# Nanobody mutations at a nucleotidyl transferase surface

A cysteine, set between a leucine and a proline on a β-strand, marked the site studied here. The target was a polymerase nucleotidyl transferase domain-containing protein from Desulfuromonadales, and the binder was a 126-residue nanobody, numbered sequentially rather than by an antibody scheme. All structures and outcomes were computed, and none was tested experimentally.

Target: MPLSAGDRALALELKERLAGLGELVEFRVFGPRLRGDEARDMDVWAVFATVDGTLQMQVDAACIAVGFENGVTLCPLISSQNEASSPDAPPIVQKIRSEGVQI

Starting binder: QVQLQESGGGLVQAGGSLRLSCAASERTSSIYNMGWFRQGPGKEREFAAAINWSGGSTYYADSVKGRFTISRDNDKNTVYLQMNSLKPDDTAVYYCAARTYYGYSTKFDPDYFAYWGQGTQVTVSS

Predicted complex (target, then binder):
């Protein structure tokens, strides 16, 4: 199912905030919200060139801030570019690339 | 690449205890947490316990809370699962798993874990 206009606008707002934190390579919405479920959560996948604990903390803070402003729980999954392209990437990565909406 | 090796499984009487170990092949800053999943006969693989590599926060499935304790030794890249008060329903193959920077959330769906051990059998007899 396509994202609603409101959900796309929210995802774009989050993407813009995350792009200011690091080199953002890929950003997708995935999970139940794409399937028309009434989930209050929006799951997002953000791929950065590199990831460390500081970036993860900043992403968490951005998700809290944007989510609070919009009444949505934003659930980030973040990966480095190397992790996302690894043959050892967990199954969720392939699922996101096949089913997720690129923003 | 992280390789995980479990040990410590076996046969134990109900009410008994076992301690599982899982050694990671290398120290890596990319590991976010490690934990244990289990798969009983005819069941889907389910979360049992996990521990964050940084900060040491622990998480347990309701079915094991109060009976199982997860711990870690960062110098040895090893996590331990102390299993007490074992019940026949705890019979399963126990898998060690490791998760990298694929999220901060407390979601413990197997699809989020990049690295898996080969499993160790725990059998609890009545």
């Amino acid at each position: 199912m396509p994202l609603s206009a409101g959900d796309r606008a929210l995802a774009l707002e989050l993407k813009e905030r995350l792009a200011g934190l690091g080199e953002l390579v890929e950003f997708r919405v995935f999970g139940p919200r794409l399937r028309g479920d009434e989930a209050r959560d929006m799951d997002v996948w953000a791929v950065f060139a590199t990831v460390d604990g500081t970036l993860q903390m900043q992403v968490d803070a951005a998700c809290i801030a944007v989510g609070f402003e919009n009444g949505v729980t934003l659930c980030p999954l973040i990966s480095s570019q190397n992790e996302a392209s690894s043959p050892d990437a967990p199954p969720i990565v392939q699922k996101i690339r096949s089913e997720g909406v690129q923003i | 690449q992280v390789q995980l090796q479990e040990s410590g499984g076996g046969l134990v009487q109900a009410g008994g205890s076992l301690r599982l170990s899982c050694a990671a092949s290398e120290r890596t800053s990319s590991i976010y947490n490690m934990g244990w999943f289990r798969q009983g006969p005819g069941k889907e693989r389910e979360f049992a316990a996990a521990i964050n590599w940084s900060g040491g926060s622990t998480y347990y499935a309701d079915s094991v809370k109060g009976r199982f304790t997860i711990s870690r030794d960062n110098d040895k890249n090893t996590v331990y699962l102390q299993m007490n008060s074992l019940k026949p329903d705890d019979t399963a193959v126990y898998y060690c798993a490791a998760r990298t920077y694929y999220g901060y959330s407390t979601k413990f769906d197997p699809d989020y874990f990049a690295y898996w051990g080969q499993g160790t059998q725990v059998t609890v007899s009545s």

The starting binder engaged the target through its CDR3 loop, where all mutations lay unless otherwise stated. Each mutant was built on, and compared with, the running best.

## 1. T100S, Y112V and Y115K

In the starting binder, T100 grazed the target's E83, Y112 rested on its L77 and I92, and Y115 lay against its D88. Adding T100S, Y112V and Y115K was predicted to weaken binding. The mutant could not be placed reliably and was dropped. Valine may have been too short to cover the hydrophobic pair, although no mutation was isolated.

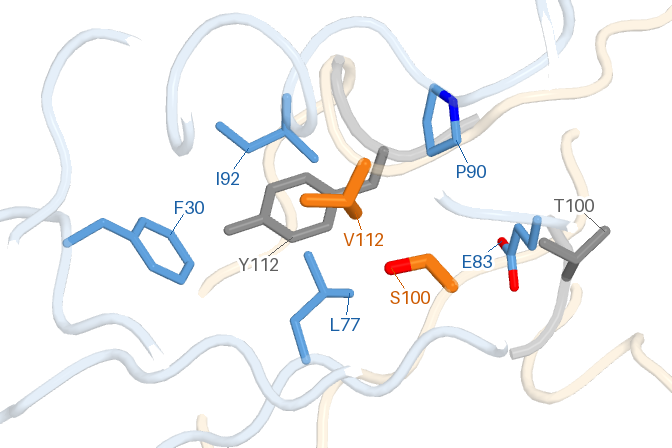
Y112V and T100S near target L77, E83 and I92, with old side chains gray, new ones orange and target residues blue. Throughout, dashed lines are the polar contacts of just the one model drawn; the discussion ignores those that don't recur across predictions.

## 2. D111Q

The binder's D111 packed against target P91 and I92 and shared a backbone hydrogen bond with I92. When D111Q was examined, computed binding was diminished. No dependable pose emerged, and aspartate stayed. Glutamine has the same backbone, so the lost negative charge was a plausible cause.

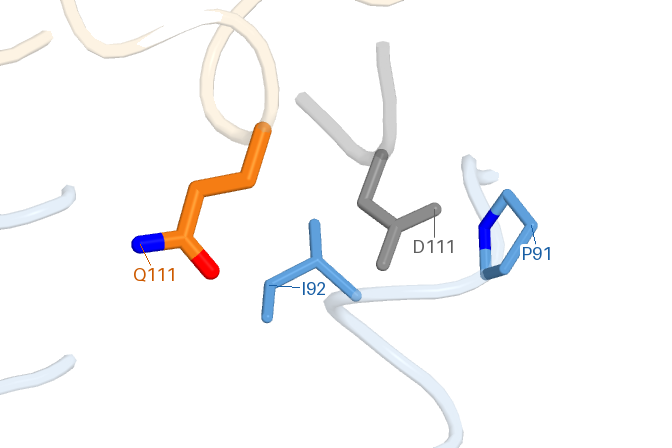
D111Q beside target P91 and I92.

## 3. G103W, Y104F and Y115W

The binder's G103 skimmed target P76, L77 and I78, while Y104 leaned on D60 and Y115 on D88. With G103W, Y104F and Y115W included, the binder was expected to track the running best closely. In an altered pose, W103 spread over target W45, S79, E83, A84, A89, P90 and V93, but F104 and W115 made only glancing contact. Gains and losses may have cancelled, and the mutations were not kept.

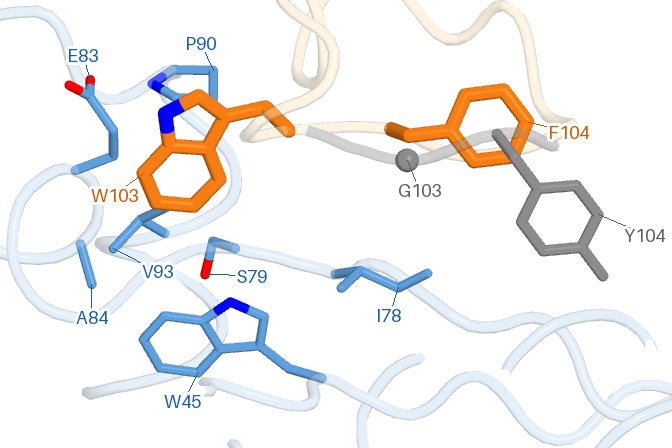
G103W and Y104F near target W45, E83 and P90, with the old binder laid onto the new pose.

## 4. Y102L

The binder's Y102 covered target L77, S79, P90 and V93 and hydrogen-bonded to the E83 backbone. The calculations indicated that Y102L was neutral toward complex formation. L102 settled against target Q56, while the binder's Y101 gained contact with S79. This rearrangement may have compensated for the missing ring. Tyrosine was retained.

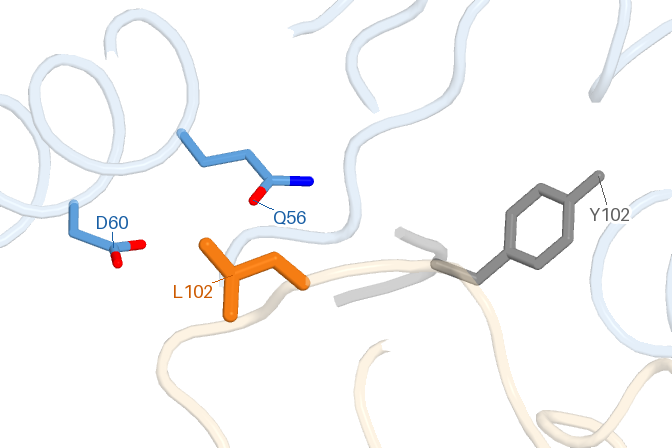
Y102L near target Q56 and D60, with the old binder laid onto the new pose.

## 5. A114S

The binder's A114 sat against P90 in a target loop. The modeled complex suggested that A114S tightened binding. S114 hydrogen-bonded to the backbone of target D88, and the binder's Y115 gained its own hydrogen bond to D88. A small hydroxyl group apparently suited this loop, adding a polar anchor with little bulk. The mutant became the running best.

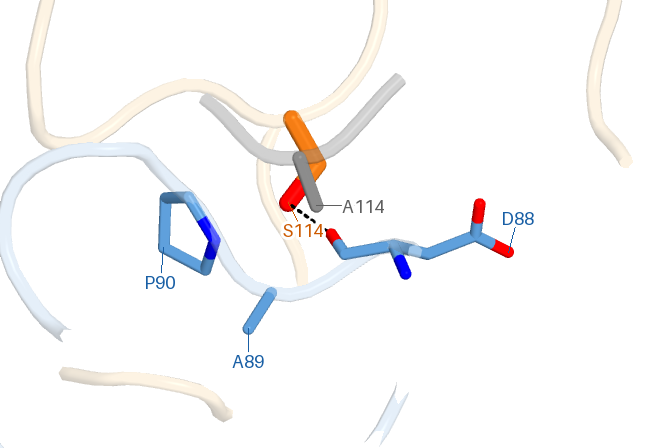
A114S beside target D88, A89 and P90.

## 6. Y32N, K107R and Y112K

Y32, in the binder's CDR1, had no lasting target contact. K107 formed salt bridges with target D41 and D43 and touched C75, while Y112 covered L77 and I92. Adding Y32N, K107R and Y112K was expected to make binding far weaker. The mutant lacked a credible pose and was discarded. Placing a charge against hydrophobic residues made Y112K a suspect, but the other mutations could have contributed.

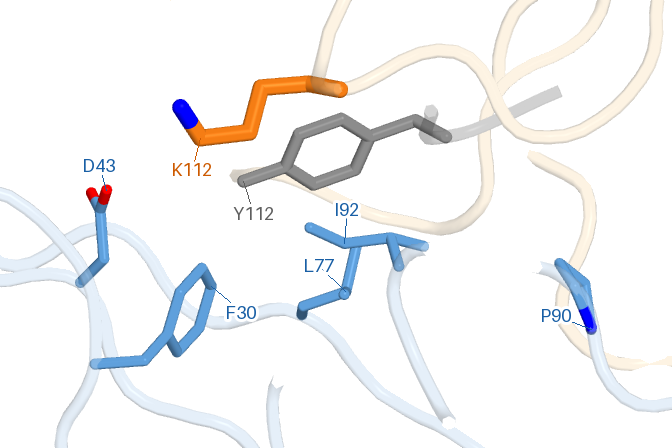
Y112K near target F30, L77 and I92.

## 7. Y32F, Y104L and F113Y

The binder's Y32 had no persistent partner, Y104 brushed target D60 and P76, and F113 brushed P90 and P91. When Y32F, Y104L and F113Y were examined together, predicted binding was greatly diminished. The pose became uncertain, and none was kept. Such light original contacts did not explain so large a loss.

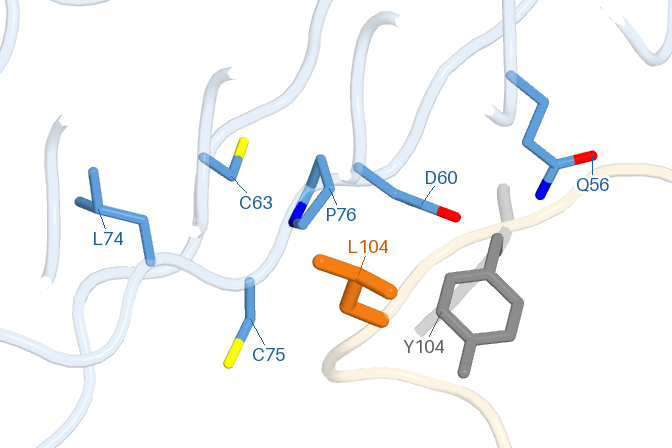
Y104L near target D60, C75 and P76, with the mutant laid onto the earlier pose.

## 8. S114D

The binder's S114 hydrogen-bonded to the backbone of target D88. With S114D included, the binder was predicted to fall far short of the running best. No trustworthy pose was found, and serine remained. Unlike serine, a charged aspartate cannot donate a hydrogen bond, and unlike either serine or alanine, it would probably repel D88.

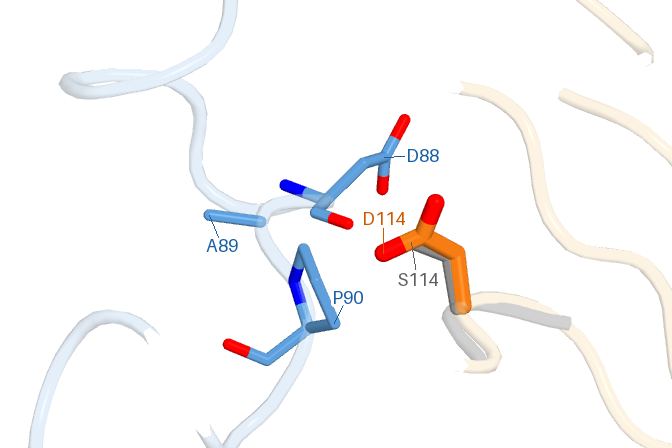
S114D beside target D88 and P90, with the mutant laid onto the earlier pose.

## 9. R99I, Y101E and Y104T

The binder's R99 made no stable target contact, Y101 grazed I78, S79 and E83, and Y104 grazed D60 and P76. The calculations indicated that R99I, Y101E and Y104T together were neutral toward complex formation. I99 remained unengaged, and E101 pressed against the like-charged target E83. New packing of T104 on target P76 and Y102 on D52 may have offset that repulsion. The running best was unchanged.

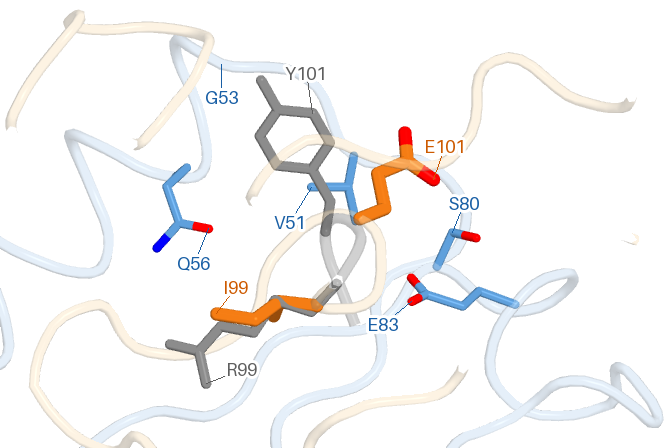
Y101E and R99I near target Q56, S80 and E83.

## 10. Y102W, Y104R and D111E

In the running best, Y102 only skimmed target L77, I78 and E83, and Y104 skimmed D60 and P76. D111 held P91 and I92 and formed a salt bridge with K95. The modeled complex suggested that Y102W, Y104R and D111E left binding essentially unchanged, and they were not adopted. W102 met target E83, and R104 paired with D60. E111 preserved the K95 salt bridge and the I92 backbone bond, which, alongside D111Q, suggested that the acidic charge mattered more than side-chain length.

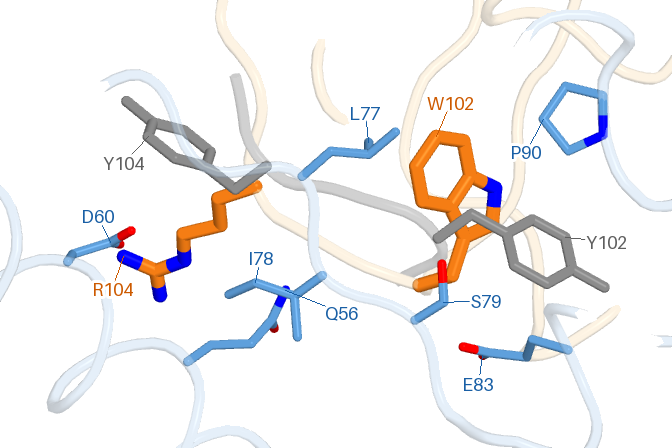
Y102W and Y104R near target D60, L77 and E83.

## 11. Y101L

The binder's Y101 lay loosely against target I78, S79 and E83. Adding Y101L was predicted to make binding tighter. L101 packed against target L77 and P90, a nonpolar patch that a branched aliphatic side chain probably fitted better than a long, flat tyrosine. The mutation was carried forward.

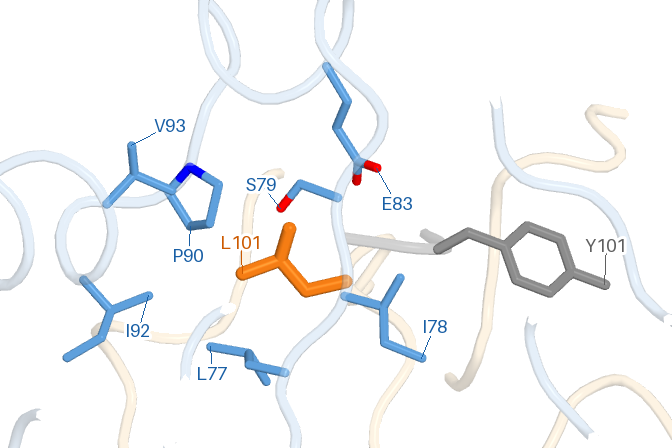
Y101L among target L77, S79, E83 and P90.

## 12. S29D, Y32K and G103A

S29 and Y32, in the binder's CDR1, had no regular target partners, and G103 lightly touched P76 and L77. When S29D, Y32K and G103A were examined, computed binding was enhanced. D29 remained unengaged, K32 just reached target E83, and A103 touched as lightly as glycine had. Elsewhere, the binder's Y104 gained packing on T73 and C75, and K107 a salt bridge with D41. Alanine may have stiffened the loop, or lysine complemented the acidic surface, but neither was tested alone. All three entered the running best.

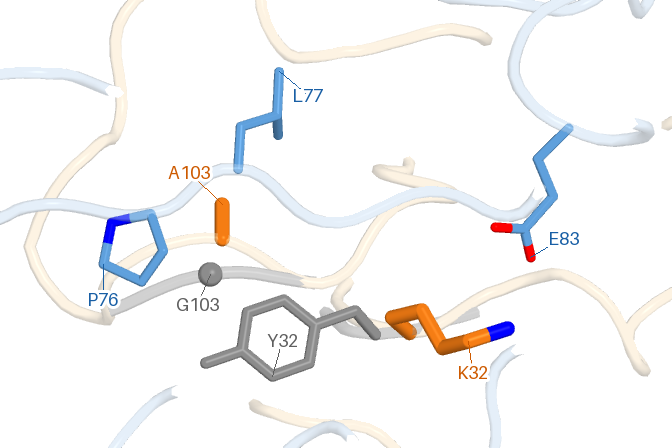
G103A and Y32K near target P76, L77 and E83.

## 13. Y104F

The binder's Y104 now lay along target T73, C75 and P76, with a backbone hydrogen bond to P76. With Y104F included, the binder was expected to match the running best closely. F104 reproduced all these contacts, suggesting that the hydroxyl contributed little. Tyrosine stayed.

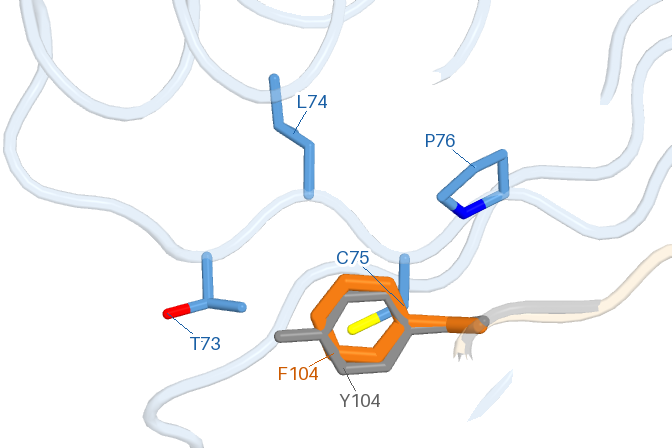
Y104F along target T73, C75 and P76.

## 14. L101I

The binder's L101 nestled among target L77, S79, E83 and P90. The calculations indicated that L101I disfavored complex formation. I101 kept only L77 and P90, while the binder's Y104 lost target T73 and Y112 lost F30. Branching nearer the backbone probably changed how the loop sat, so equal hydrophobic bulk was not enough. Leucine was retained.

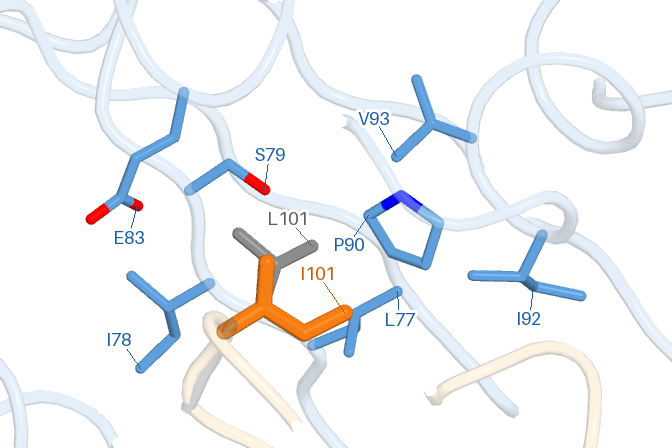
L101I among target L77, S79, E83 and P90.

## 15. Y102L

The binder's Y102 now packed on target V51, Q56 and I78, with a backbone hydrogen bond to I78. The modeled complex suggested that Y102L, on this background, loosened binding. L102 merely brushed L77 and I78, while Y104 lost target T73 and P76 packing and Y112 lost F30. The same mutation had been neutral in mutant 4, so the ring seemingly became important once it occupied this new site. It was left in place.

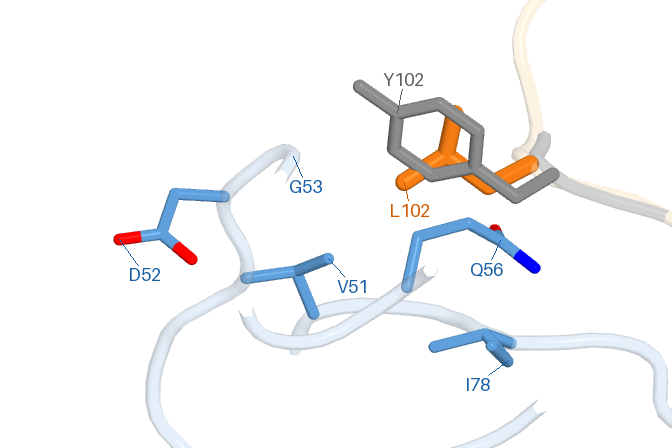
Y102L near target V51, Q56 and I78.

## 16. Y102D

The binder's Y102 held target V51, Q56 and I78 through packing and its I78 backbone bond. Adding Y102D was expected to weaken binding. D102 touched target L77 and hydrogen-bonded to the I78 backbone. The binder also gained hydrogen bonds from S30 and T100 to D88 and a salt bridge from K32 to E83. However, Y104 lost T73, C75 and its P76 backbone bond. The new polar contacts apparently could not replace the fit along the strand, and the mutant was set aside.

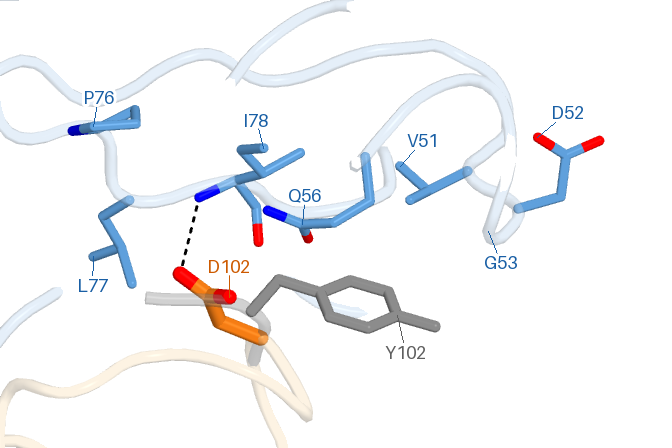
Y102D near target V51, L77 and I78.

## 17. L101T

The binder's L101 filled the space between target L77, S79, E83 and P90. When L101T was examined, predicted binding was sharply diminished. T101 retained only L77, Y102 lost its packing on I78, and Y104 lost T73 and the P76 backbone bond. Threonine branches early like isoleucine but is also smaller and more polar, which may explain the greater loss. Leucine remained.

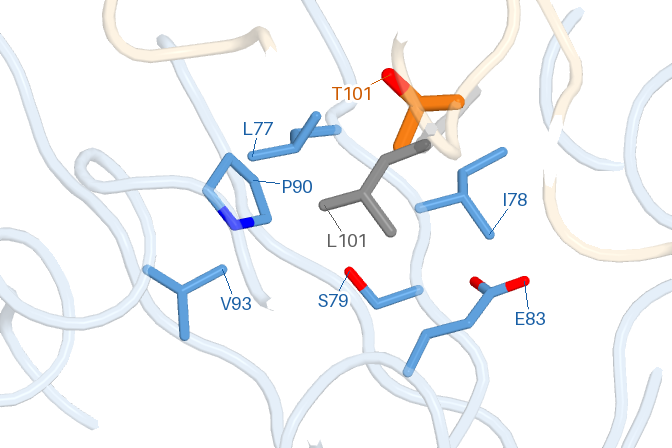
L101T among target L77, S79, E83 and P90.

## What the target wanted from a binder

The best design was mutant 12, carrying S29D, Y32K, Y101L, G103A and A114S. Its interface was modeled with confidence, and it was predicted to bind far better than the starting binder.

Final binder: QVQLQESGGGLVQAGGSLRLSCAASERTDSIKNMGWFRQGPGKEREFAAAINWSGGSTYYADSVKGRFTISRDNDKNTVYLQMNSLKPDDTAVYYCAARTLYAYSTKFDPDYFSYWGQGTQVTVSS

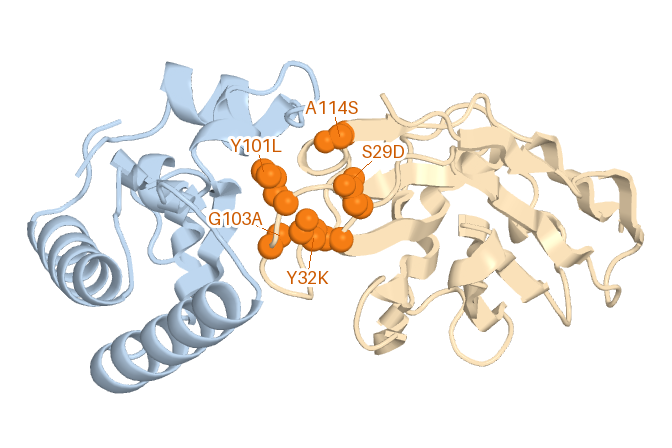
The final complex, with the target pale blue, the binder pale orange and side chains differing from the start as orange spheres.

The predictions favored a CDR3 fitted closely along the target strand from T73 to S79. They preferred leucine at binder position 101, against target L77 and P90; tyrosine at 102, against V51, Q56 and I78; and tyrosine or phenylalanine at 104, over C75 and P76. Backbone hydrogen bonds from 102 and 104 accompanied this packing.

Around that core, the favored design paired K107 with target D41 and D43, an acidic residue at 111 with K95, and S114 and Y115 with D88, while Y112 covered F30, L77 and I92. Support for K107, Y112 and Y115 was less direct, since they were only mutated in combinations.

The predictions argued against β-branched residues at 101, leucine or aspartate at 102 in the final pose, glutamine at 111 and a negative charge at 114, beside the target's D88.